The target is 6,7-dimethyl-8-ribityllumazine synthase from bacteria, and the binder is an 83-residue minibinder.

Target sequence: MYREINRTQVPQDIAKDFKIAVVYASWHPEIIDKLIEGAKSTAIEANVPEENLQYFQVAGSYEIPQMVECLARSQTYAAIVPLGCVVQGRTNHFDLICNMLSTSLDQIGRKHAVAVSFGIVTAKDMDQAISRADGTKGNKGQEAMNAALSLAVSMKSAQ

Starting binder: SNVSQSSLTEPERMEVVDGFEEDVEKFFGNASDQQIFAALKDPKIREQFRQEYEKHEQQMREQGYSPQEVAFLRYLYEMLMAQ

Here is the predicted structure of the unmutated complex.
Amino acid sequence: MYREINRTQVPQDIAKDFKIAVVYASWHPEIIDKLIEGAKSTAIEANVPEENLQYFQVAGSYEIPQMVECLARSQTYAAIVPLGCVVQGRTNHFDLICNMLSTSLDQIGRKHAVAVSFGIVTAKDMDQAISRADGTKGNKGQEAMNAALSLAVSMKSAQ
Amino acid sequence: SNVSQSSLTEPERMEVVDGFEEDVEKFFGNASDQQIFAALKDPKIREQFRQEYEKHEQQMREQGYSPQEVAFLRYLYEMLMAQ
């Protein structure tokens, strides 16, 4: 049974001034395009001006943490939304690689005090990866943007 | 901007990732993620693991892998060691 991603209420007056970086991988464009659209529509629904969304392309999901840290260091963005896709390779350590990616992104967000979400689809095969982006099991890009906006609002309130 | 930040293709990246995962399996066997992270807190184990990836980097250079492929392997090792 699929569950709708619970939308966090984001105060639209606060989000209107947010600048958001979207960092996306080049591989699997059919999936990435759906993640980007999910993220973009979520930001617009939260009253983030479309001109405040800035897009940064990297080659693959493994380059995402390096770009995210570059952007976090600038202190320009209220949030950074990484979007990628990693499909399991030949070995038994797929979960380790996925954990390394998620932990790296969390560490960057904590180190620089910037909201960084996790929009990297991690899947055992392409059918699973597609289902996380095409609406059948939600949209990871929508989820990642919503999480990033909610965290950015909370962090702004704590300052 | 749609400018790529890397010269490696996805197949090239997956080959390096597969080699990294093989190194981890060879060194740690079927240890869980938590067991690997705990083991890497021991300075002796960290140094032994570092020596293993330095050997792998050298083998890649000898086999004609690009500097970008070698740097990507190092990046994966450093990310694991930072846990």
């Amino acid at each position: 049974m699929y569950r709708e991603i619970n939308r966090t209420q984001v105060p639209q007056d606060i989000a209107k001034d947010f600048k958001i970086a979207v960092v996306y991988a080049s591989w699997h464009p059919e999936i990435i395009d759906k993640l980007i659209e999910g993220a973009k529509s979520t930001a617009i629904e939260a009253n983030v001006p479309e001109e405040n969304l800035q897009y940064f392309q990297v080659a693959g999901s493994y380059e995402i943490p390096q770009m995210v840290e570059c952007l976090a260091r600038s202190q320009t963005y209220a949030a950074i939304v990484p979007l990628g896709c990693v499909v399991q390779g030949r070995t038994n350590h797929f979960d380790l690689i996925c954990n390394m990616l998620s932990t790296s992104l969390d560490q960057i967000g904590r180190k620089h005090a910037v909201a960084v979400s996790f929009g990297i689809v991690t899947a055992k095969d392409m059918d699973q990866a597609i289902s996380r982006a095409d609406g059948t099991k939600g949209n990871k890009g929508q989820e990642a943007m919503n999480a990033a906006l909610s965290l950015a609002v909370s962090m702004k309130s704590a300052q | 901007s749609n400018v790529s930040q890397s010269s490696l293709t996805e197949p090239e990246r997956m080959e390096v990732v597969d080699g990294f995962e093989e190194d981890v399996e060879k060194f740690f066997g079927n240890a869980s993620d938590q067991q690997i992270f705990a083991a890497l807190k021991d300075p002796k184990i960290r140094e032994q693991f570092r020596q293993e990836y330095e050997k792998h980097e050298q083998q890649m250079r000898e086999q004609g892998y690009s500097p970008q492929e070698v740097a990507f392997l190092r990046y994966l090792y450093e990310m694991l060691m930072a846990q």

Every structure and every binding outcome described here was computed, not measured, and none has been tested in the laboratory.

## Mutant 1: P11K and Q83G

Two substitutions were made in the starting binder, P11K in helix 1 and Q83G in the loop at the C-terminal end. The mutant ranked level with the template, which was kept. P11K exchanged a rigid, uncharged residue for a long, positively charged one, while Q83G removed a polar side chain altogether. Neither the template nor the mutant had a reliably modeled position on the target, so there were no dependable contacts from which to explain the result.

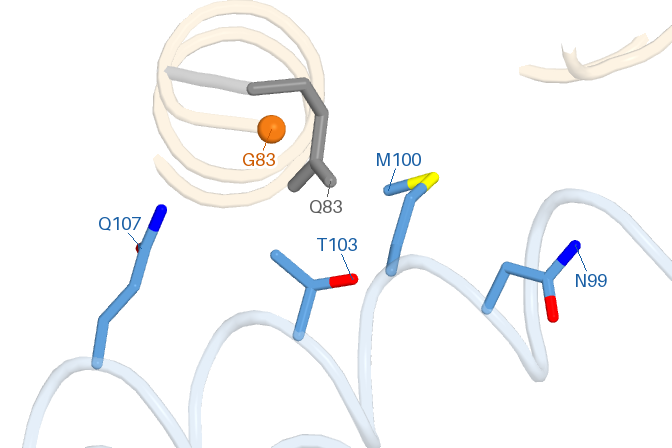
The Q83G substitution, shown with the target's Asn99, Met100, Thr103 and Gln107; the old side chain is gray, the new one orange and the target's residues blue. In every panel, a dashed line is a polar contact in that particular model; the discussion ignores those that don't recur across predictions.

## Mutant 2: V3I and L80Y

V3I, in the N-terminal loop, and L80Y, in helix 4, were made together. This mutant ranked lower, and the template stayed in place. V3I added a little greasy bulk; L80Y replaced a flexible aliphatic side chain with a larger aromatic one carrying a hydroxyl group. The binder's placement was still uncertain before and after, so the contacts could not show which substitution was responsible, or why.

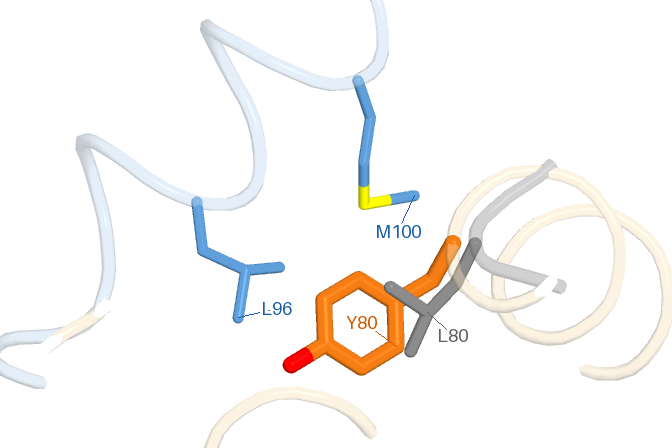
The L80Y substitution, shown near the target's Leu96 and Met100.

## Mutant 3: E21L and D33S

Here E21L in helix 1 was paired with D33S in helix 2. The mutant was predicted to bind far better than the template, and it became the new template. It also had a confident modeled pose, which the earlier template lacked. In that pose the binder's Leu21 packed against the target's Thr91, His93 and Ile97. Ser33 hydrogen-bonded to Asp95 and Asn99 and to the backbone of Leu96, and it also packed against Leu96 and Asn99. A likely reason is that both substitutions removed a negative charge: Leu21 suits a partly greasy surface, and Ser33 can sit beside the acidic Asp95 without repulsion. Because the two came together, neither can be given the credit alone.

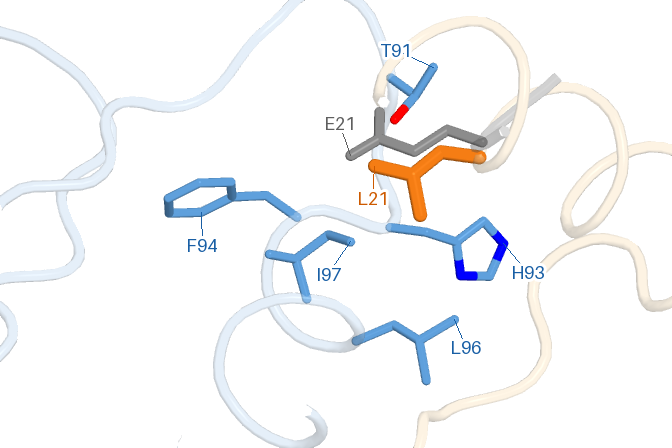
The E21L substitution, shown with the target's Thr91, His93, Phe94, Leu96 and Ile97.

## Mutant 4: V17A

V17A shortened a side chain in helix 1. It made no real difference to predicted binding, and the template was retained. In the template, Val17 packed against the target's Tyr62 and Ile97; Ala17 kept only a faint contact with Tyr62. Elsewhere, the binder's Phe20 lost its packing on Ile97 and Val24 its packing on His93, while Asp18 gained packing on Thr91. The smaller side chain plausibly explains the lost contact at position 17, but the contacts do not explain why the overall prediction held steady.

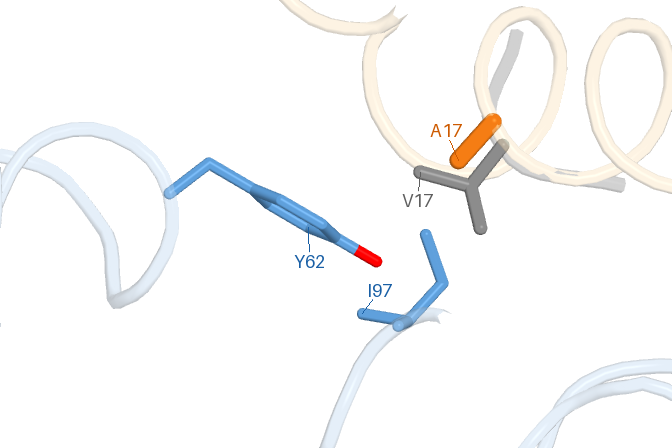
The V17A substitution, shown with the target's Tyr62 and Ile97.

## Mutant 5: L21T and F37L

L21T, in helix 1, was combined with F37L, in helix 2. Predicted binding was about the same as the template's, so the template did not change. Thr21 still packed against Thr91, His93 and Ile97, and it added a hydrogen bond to Thr91. Leu37 kept the packing on Leu96 that Phe37 had made but lost the contact with Asn99. Nearby, Ile36 began to pack against Leu96, while Ser33 lost its hydrogen bond to Asn99. Threonine's mix of a methyl and a hydroxyl group may suit this mixed patch, with the gains and losses roughly balancing. The pair does not reveal the effect of either substitution by itself.

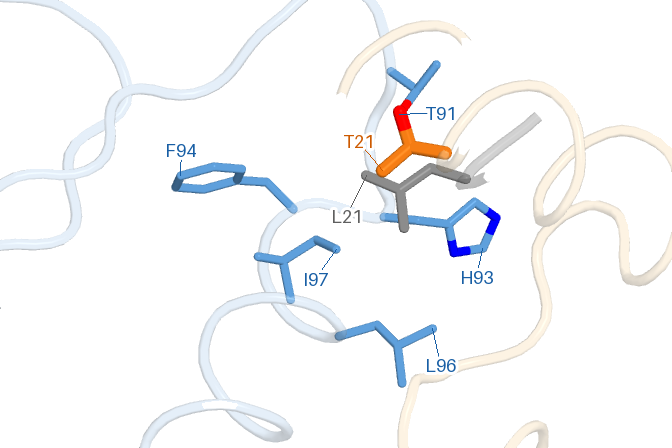
The L21T substitution, shown with the target's Thr91, His93, Phe94, Leu96 and Ile97.

## Mutant 6: R13K

R13K swapped one positively charged side chain for another in helix 1. The mutant ranked higher and became the new template. Arg13 had formed a salt bridge with the target's Glu63, and Lys13 formed one too, as expected when the charge is conserved. The other changes were mixed: the binder's Asp18 gained packing on Thr91, but Glu10 came close to Glu63, placing two negative charges near each other. The contacts therefore do not make clear why lysine was favored here.

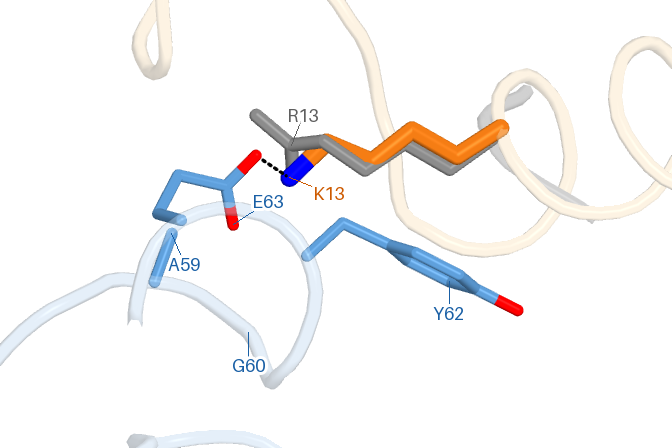
The R13K substitution, shown with the target's Ala59, Gly60, Tyr62 and Glu63.

## Mutant 7: G19L

G19L put a large greasy side chain where helix 1 had none. The mutant ranked level with the template, which was carried forward unchanged. Gly19 had only grazed the target's Arg90, and Leu19 did no more than that. Farther away, Pro11 gained packing on Trp27, but the backbone of Ala82 lost a hydrogen bond to Gln107 and Gln83 lost one to Thr103. The added bulk probably brought little because it found no substantial new surface on the target.

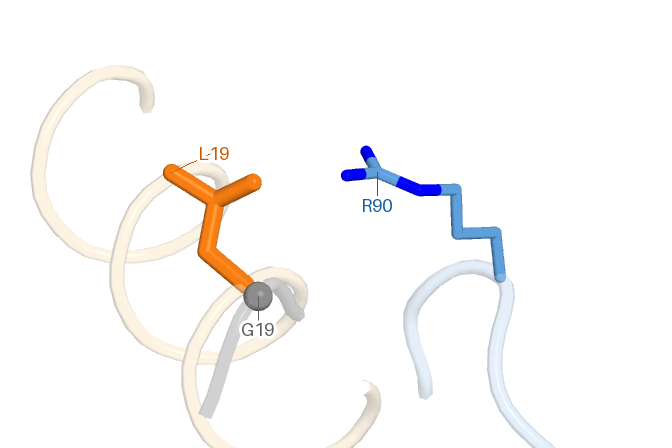
The G19L substitution, shown beside the target's Arg90.

## Mutant 8: Q5F

Q5F replaced a polar side chain with an aromatic one in the N-terminal loop. It was predicted to improve binding, and the mutant became the new template. Gln5 had made only a slight contact with the target's Glu63, whereas Phe5 packed against it. The surrounding segment gained contacts as well: Ser6 hydrogen-bonded to Glu63, and Thr9 and Pro11 packed against Trp27. The binder's Glu10 was no longer crowded against Glu63. The larger side chain at position 5 probably helped by covering more of the target's surface.

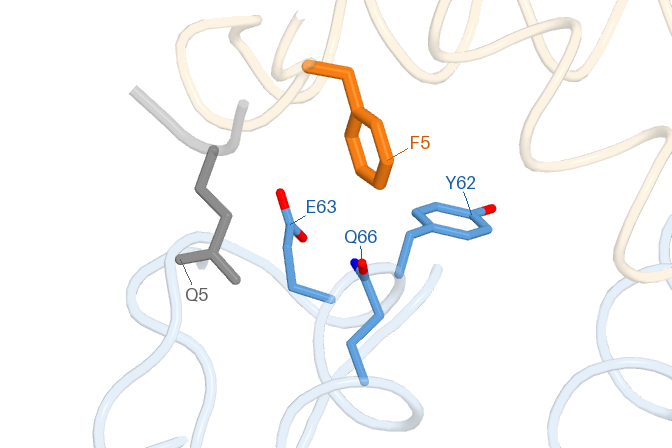
The Q5F substitution, shown with the target's Tyr62, Glu63 and Gln66, with the old binder laid onto the new pose.

## Mutant 9: M79F and Q83F

M79F in helix 4 and Q83F in the C-terminal loop added two aromatic rings at once. The mutant ranked lower, leaving the template as it was. Met79 had packed against the target's Met100 and Leu101; Phe79 kept both contacts and added Ser104. Gln83 had packed against Thr103, while Phe83 touched Met100, Thr103, Ser104 and Gln107. Away from these sites, Met14 lost its packing on Gly89. The local contacts increased even as the prediction worsened, so they do not explain the result. A longer list of contacts is no guarantee of better predicted binding.

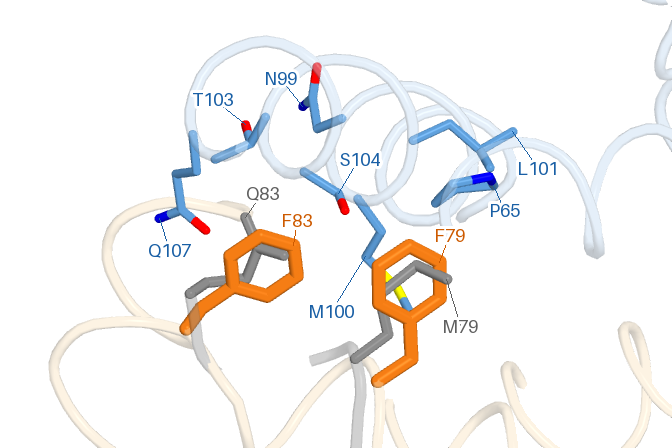
The Q83F and M79F substitutions, shown with the target's Pro65, Asn99, Met100, Leu101, Thr103, Ser104 and Gln107.

## Mutant 10: L8A and Q83R

L8A trimmed a side chain in the N-terminal loop, and Q83R introduced a positive charge in the C-terminal loop. Together they left predicted binding essentially unchanged, and the template was kept. Leu8 had only brushed the target's Trp27, and Ala8 had no lasting contact, so little was lost there directly. Arg83 kept the packing on Thr103 and added a hydrogen bond to it. Phe5 gained packing on Gln66 and Val24 on His93, but Thr9 lost Trp27, Met14 lost Gly89, and Glu10 came near the like-charged Glu63. These mixed changes may have offset one another.

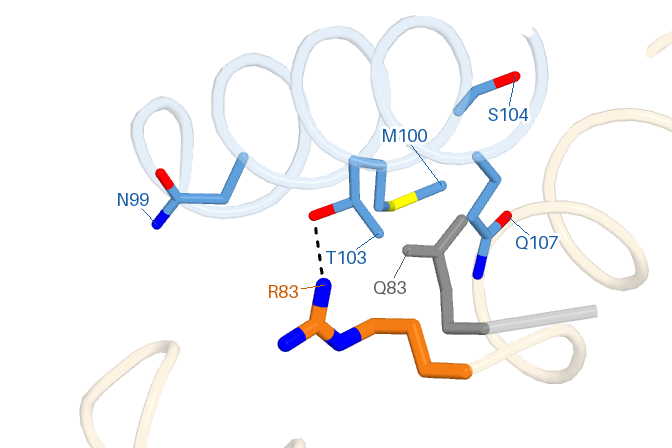
The Q83R substitution, shown with the target's Asn99, Met100, Thr103, Ser104 and Gln107.

## Mutant 11: V17A

V17A was made in the current template, which carried Lys13 and Phe5, unlike the one used for mutant 4. This time the mutant was predicted to bind worse, and the template stayed. Val17 had packed against the target's Tyr62 and Ile97; Ala17 kept only a light touch on Tyr62. Phe20 also lost its packing on Ile97. The likely cost was lost greasy contact around Ile97. Similar losses had accompanied an unchanged prediction in mutant 4, so the effect of this substitution appears to depend on the rest of the binder.

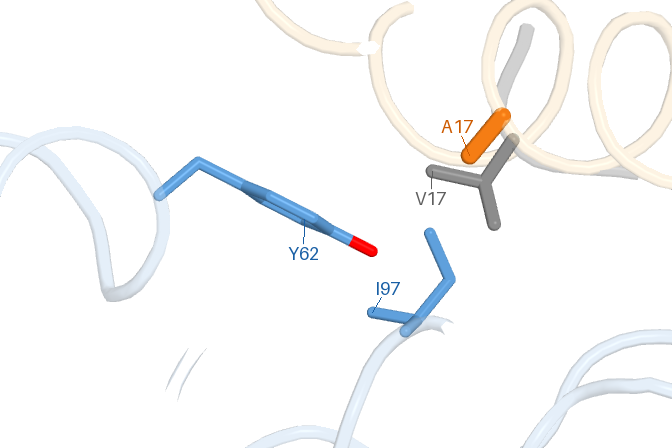
The V17A substitution in the later template, shown with the target's Tyr62 and Ile97.

## Mutant 12: M14Q

M14Q exchanged a greasy side chain in helix 1 for a polar one of similar length. The mutant ranked about equal to the template, which remained in use. Met14 had packed against the target's Gly89. Gln14 instead made slight contacts with Tyr62, Val87 and Gly89. Elsewhere, Thr9 lost its packing on Trp27 and Asp18 its packing on Gly89, and Glu10 moved close to Glu63. None of these changes looks favorable, so the contacts do not account for the steady prediction.

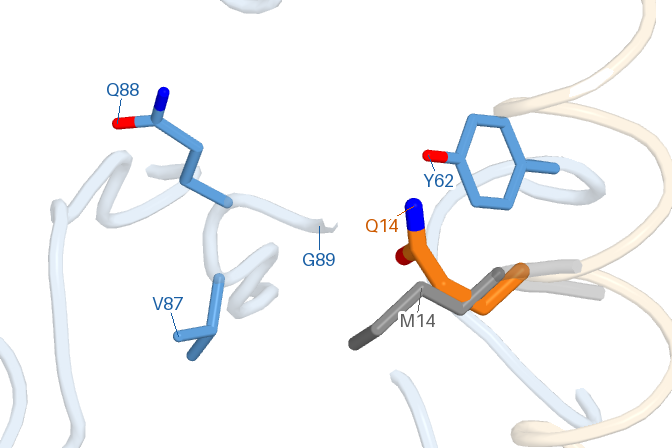
The M14Q substitution, shown with the target's Tyr62, Val87, Gln88 and Gly89.

## Mutant 13: D18E

D18E lengthened an acidic side chain in helix 1 without changing its charge. Predicted binding did not shift appreciably, and the template was retained. Asp18 had packed against the target's Gly89, Arg90 and Thr91, formed a salt bridge with Arg90 and hydrogen-bonded to that residue's backbone. Glu18 lost the salt bridge and the Thr91 packing, but it hydrogen-bonded to the backbones of both Arg90 and Thr91. Either acid can apparently serve here, perhaps because each can hydrogen-bond to the target's backbone. Several contacts elsewhere also changed, including lost packing on Trp27 by Thr9 and Pro11.

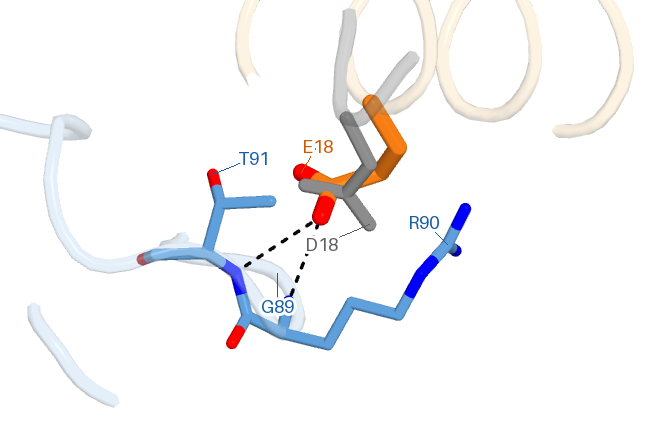
The D18E substitution, shown with the target's Gly89, Arg90 and Thr91.

## Mutant 14: E15W and F20I

Both E15W and F20I fell in helix 1. The pair was predicted to impair binding, so the template was not replaced. Glu15 had formed a salt bridge with the target's Arg90, whereas Trp15 made no stable contact. Phe20 had packed against Ile97 and Met100, and Ile20 lost both. Val24 gained packing on His93. Losing a charge partner for Arg90 and an aromatic side chain from a greasy patch could each plausibly have hurt, but the combined mutant cannot divide the blame.

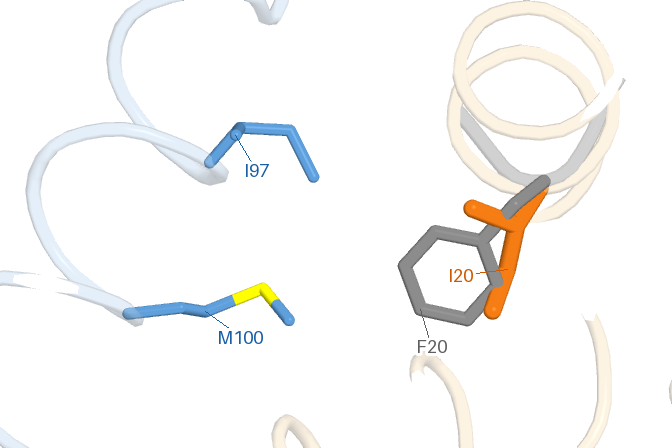
The F20I substitution, shown with the target's Ile97 and Met100.

## Mutant 15: K13R and F49Y

K13R restored arginine in helix 1, and F49Y added a hydroxyl group to an aromatic side chain in helix 3. The mutant ranked higher and became the new template. Arg13 kept the salt bridge with the target's Glu63, and neither Phe49 nor Tyr49 had a lasting contact with the target. Elsewhere, Glu10 gained a hydrogen bond to His28. A backbone hydrogen bond to His93 passed from Gly29 to Ala31, while Pro11 lost Trp27 and Met14 lost Gly89. The contacts do not identify the source of the gain, nor do they separate the two substitutions.

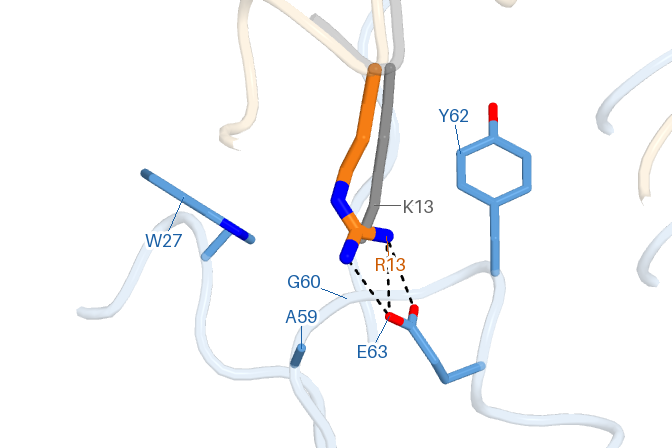
The K13R substitution, shown with the target's Trp27, Ala59, Gly60, Tyr62 and Glu63.

## Mutant 16: F5L and F72Q

F5L in the N-terminal loop and F72Q in helix 4 each removed an aromatic ring. The mutant ranked far lower, and the template was kept. Phe5 had packed against the target's Glu63; Leu5 packed against Val58 instead. Phe72 had packed against Tyr62, but Gln72 only skimmed Tyr62 and Glu63. Ser6 also lost its hydrogen bond to Glu63, though Arg13 gained packing on Tyr62. The loss of aromatic surface probably mattered, but its share at each position is unknown.

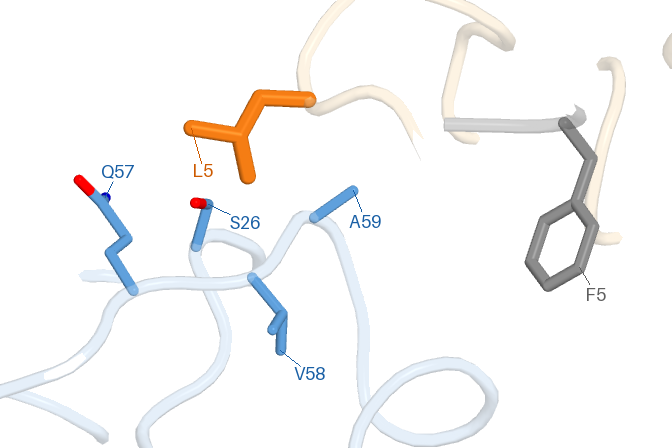
The F5L substitution, shown with the target's Ser26, Gln57, Val58 and Ala59, with the old binder laid onto the new pose.

## Mutant 17: E25D and L80K

E25D shortened an acidic side chain in helix 1, and L80K put a positive charge in helix 4. The mutant was predicted to bind far worse, and the template remained unchanged. Glu25 had barely met the target's His93, while Leu80 had packed against Met100. The mutant had no reliable modeled pose, so its new contacts cannot be read. A charged side chain in place of a greasy one beside Met100 is a plausible cause, though E25D was changed at the same time.

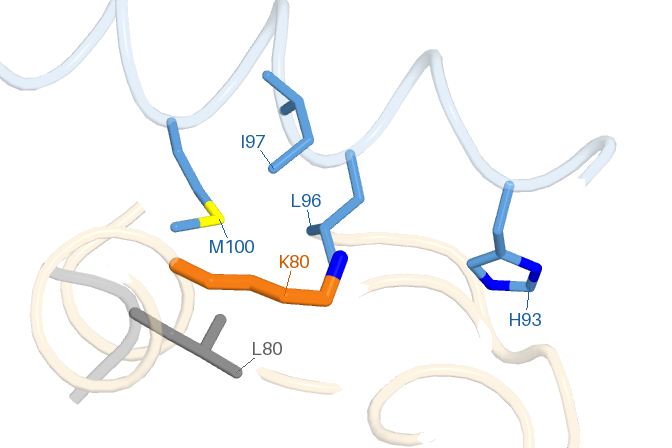
The L80K substitution, shown with the target's His93, Leu96, Ile97 and Met100, with the mutant laid onto the template's pose.

## The best design and what this target wants

The best-ranked design was mutant 15. It differed from the starting binder by Q5F, E21L, D33S and F49Y, with position 13 back to its original arginine. It was predicted to bind far better than the start, in a confident pose.

Final binder: SNVSFSSLTEPERMEVVDGFLEDVEKFFGNASSQQIFAALKDPKIREQYRQEYEKHEQQMREQGYSPQEVAFLRYLYEMLMAQ

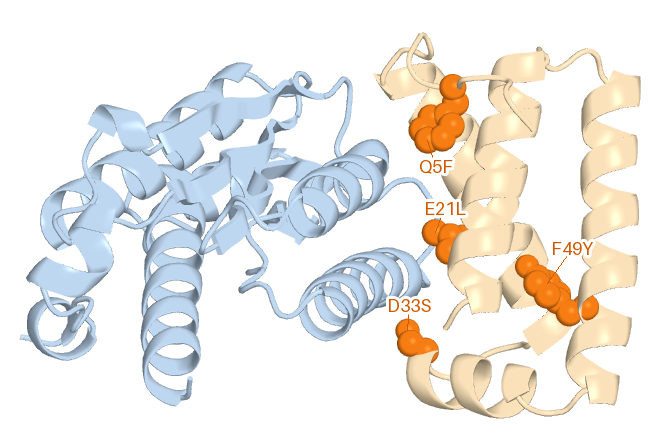
The whole final complex, with the target in pale blue, the binder in pale orange and the side chains that differ from the start as orange spheres.

The predictions favor a binder that lays greasy side chains over the target's Tyr62, Leu96, Ile97 and Met100 and places charged or polar groups around that patch. In helix 1, Val17 and Phe20 supply greasy contact. Trimming Val17 ranged from neutral to harmful, and Phe20 was replaced only in a losing pair. Position 21 accepted leucine, or threonine alongside F37L; the original glutamate was replaced only together with Asp33. Serine at 33 can hydrogen-bond to Asp95 and Asn99.

In helix 4, Phe72 packs on Tyr62 and Leu80 on Met100. Polar or charged replacements there appeared only in pairs that ranked far lower, and tyrosine at 80 also came in a losing pair, so keeping the original residues is the safer choice. In the N-terminal loop, phenylalanine at position 5 is favored beside Glu63: it improved on glutamine alone, while leucine was tried only within a losing pair.

Charge should complement the target. A positive side chain at 13 suits Glu63, with no settled preference between arginine and lysine. Acidic residues at 15, 18 and 22 face Arg90; aspartate and glutamate ranked alike at 18, while position 22 was never varied. What to avoid is an unpaired charge in the greasy patch, the loss of well-packed side chains, and the assumption that extra bulk helps: G19L brought no gain, and the paired M79F and Q83F ranked lower despite touching more of the target.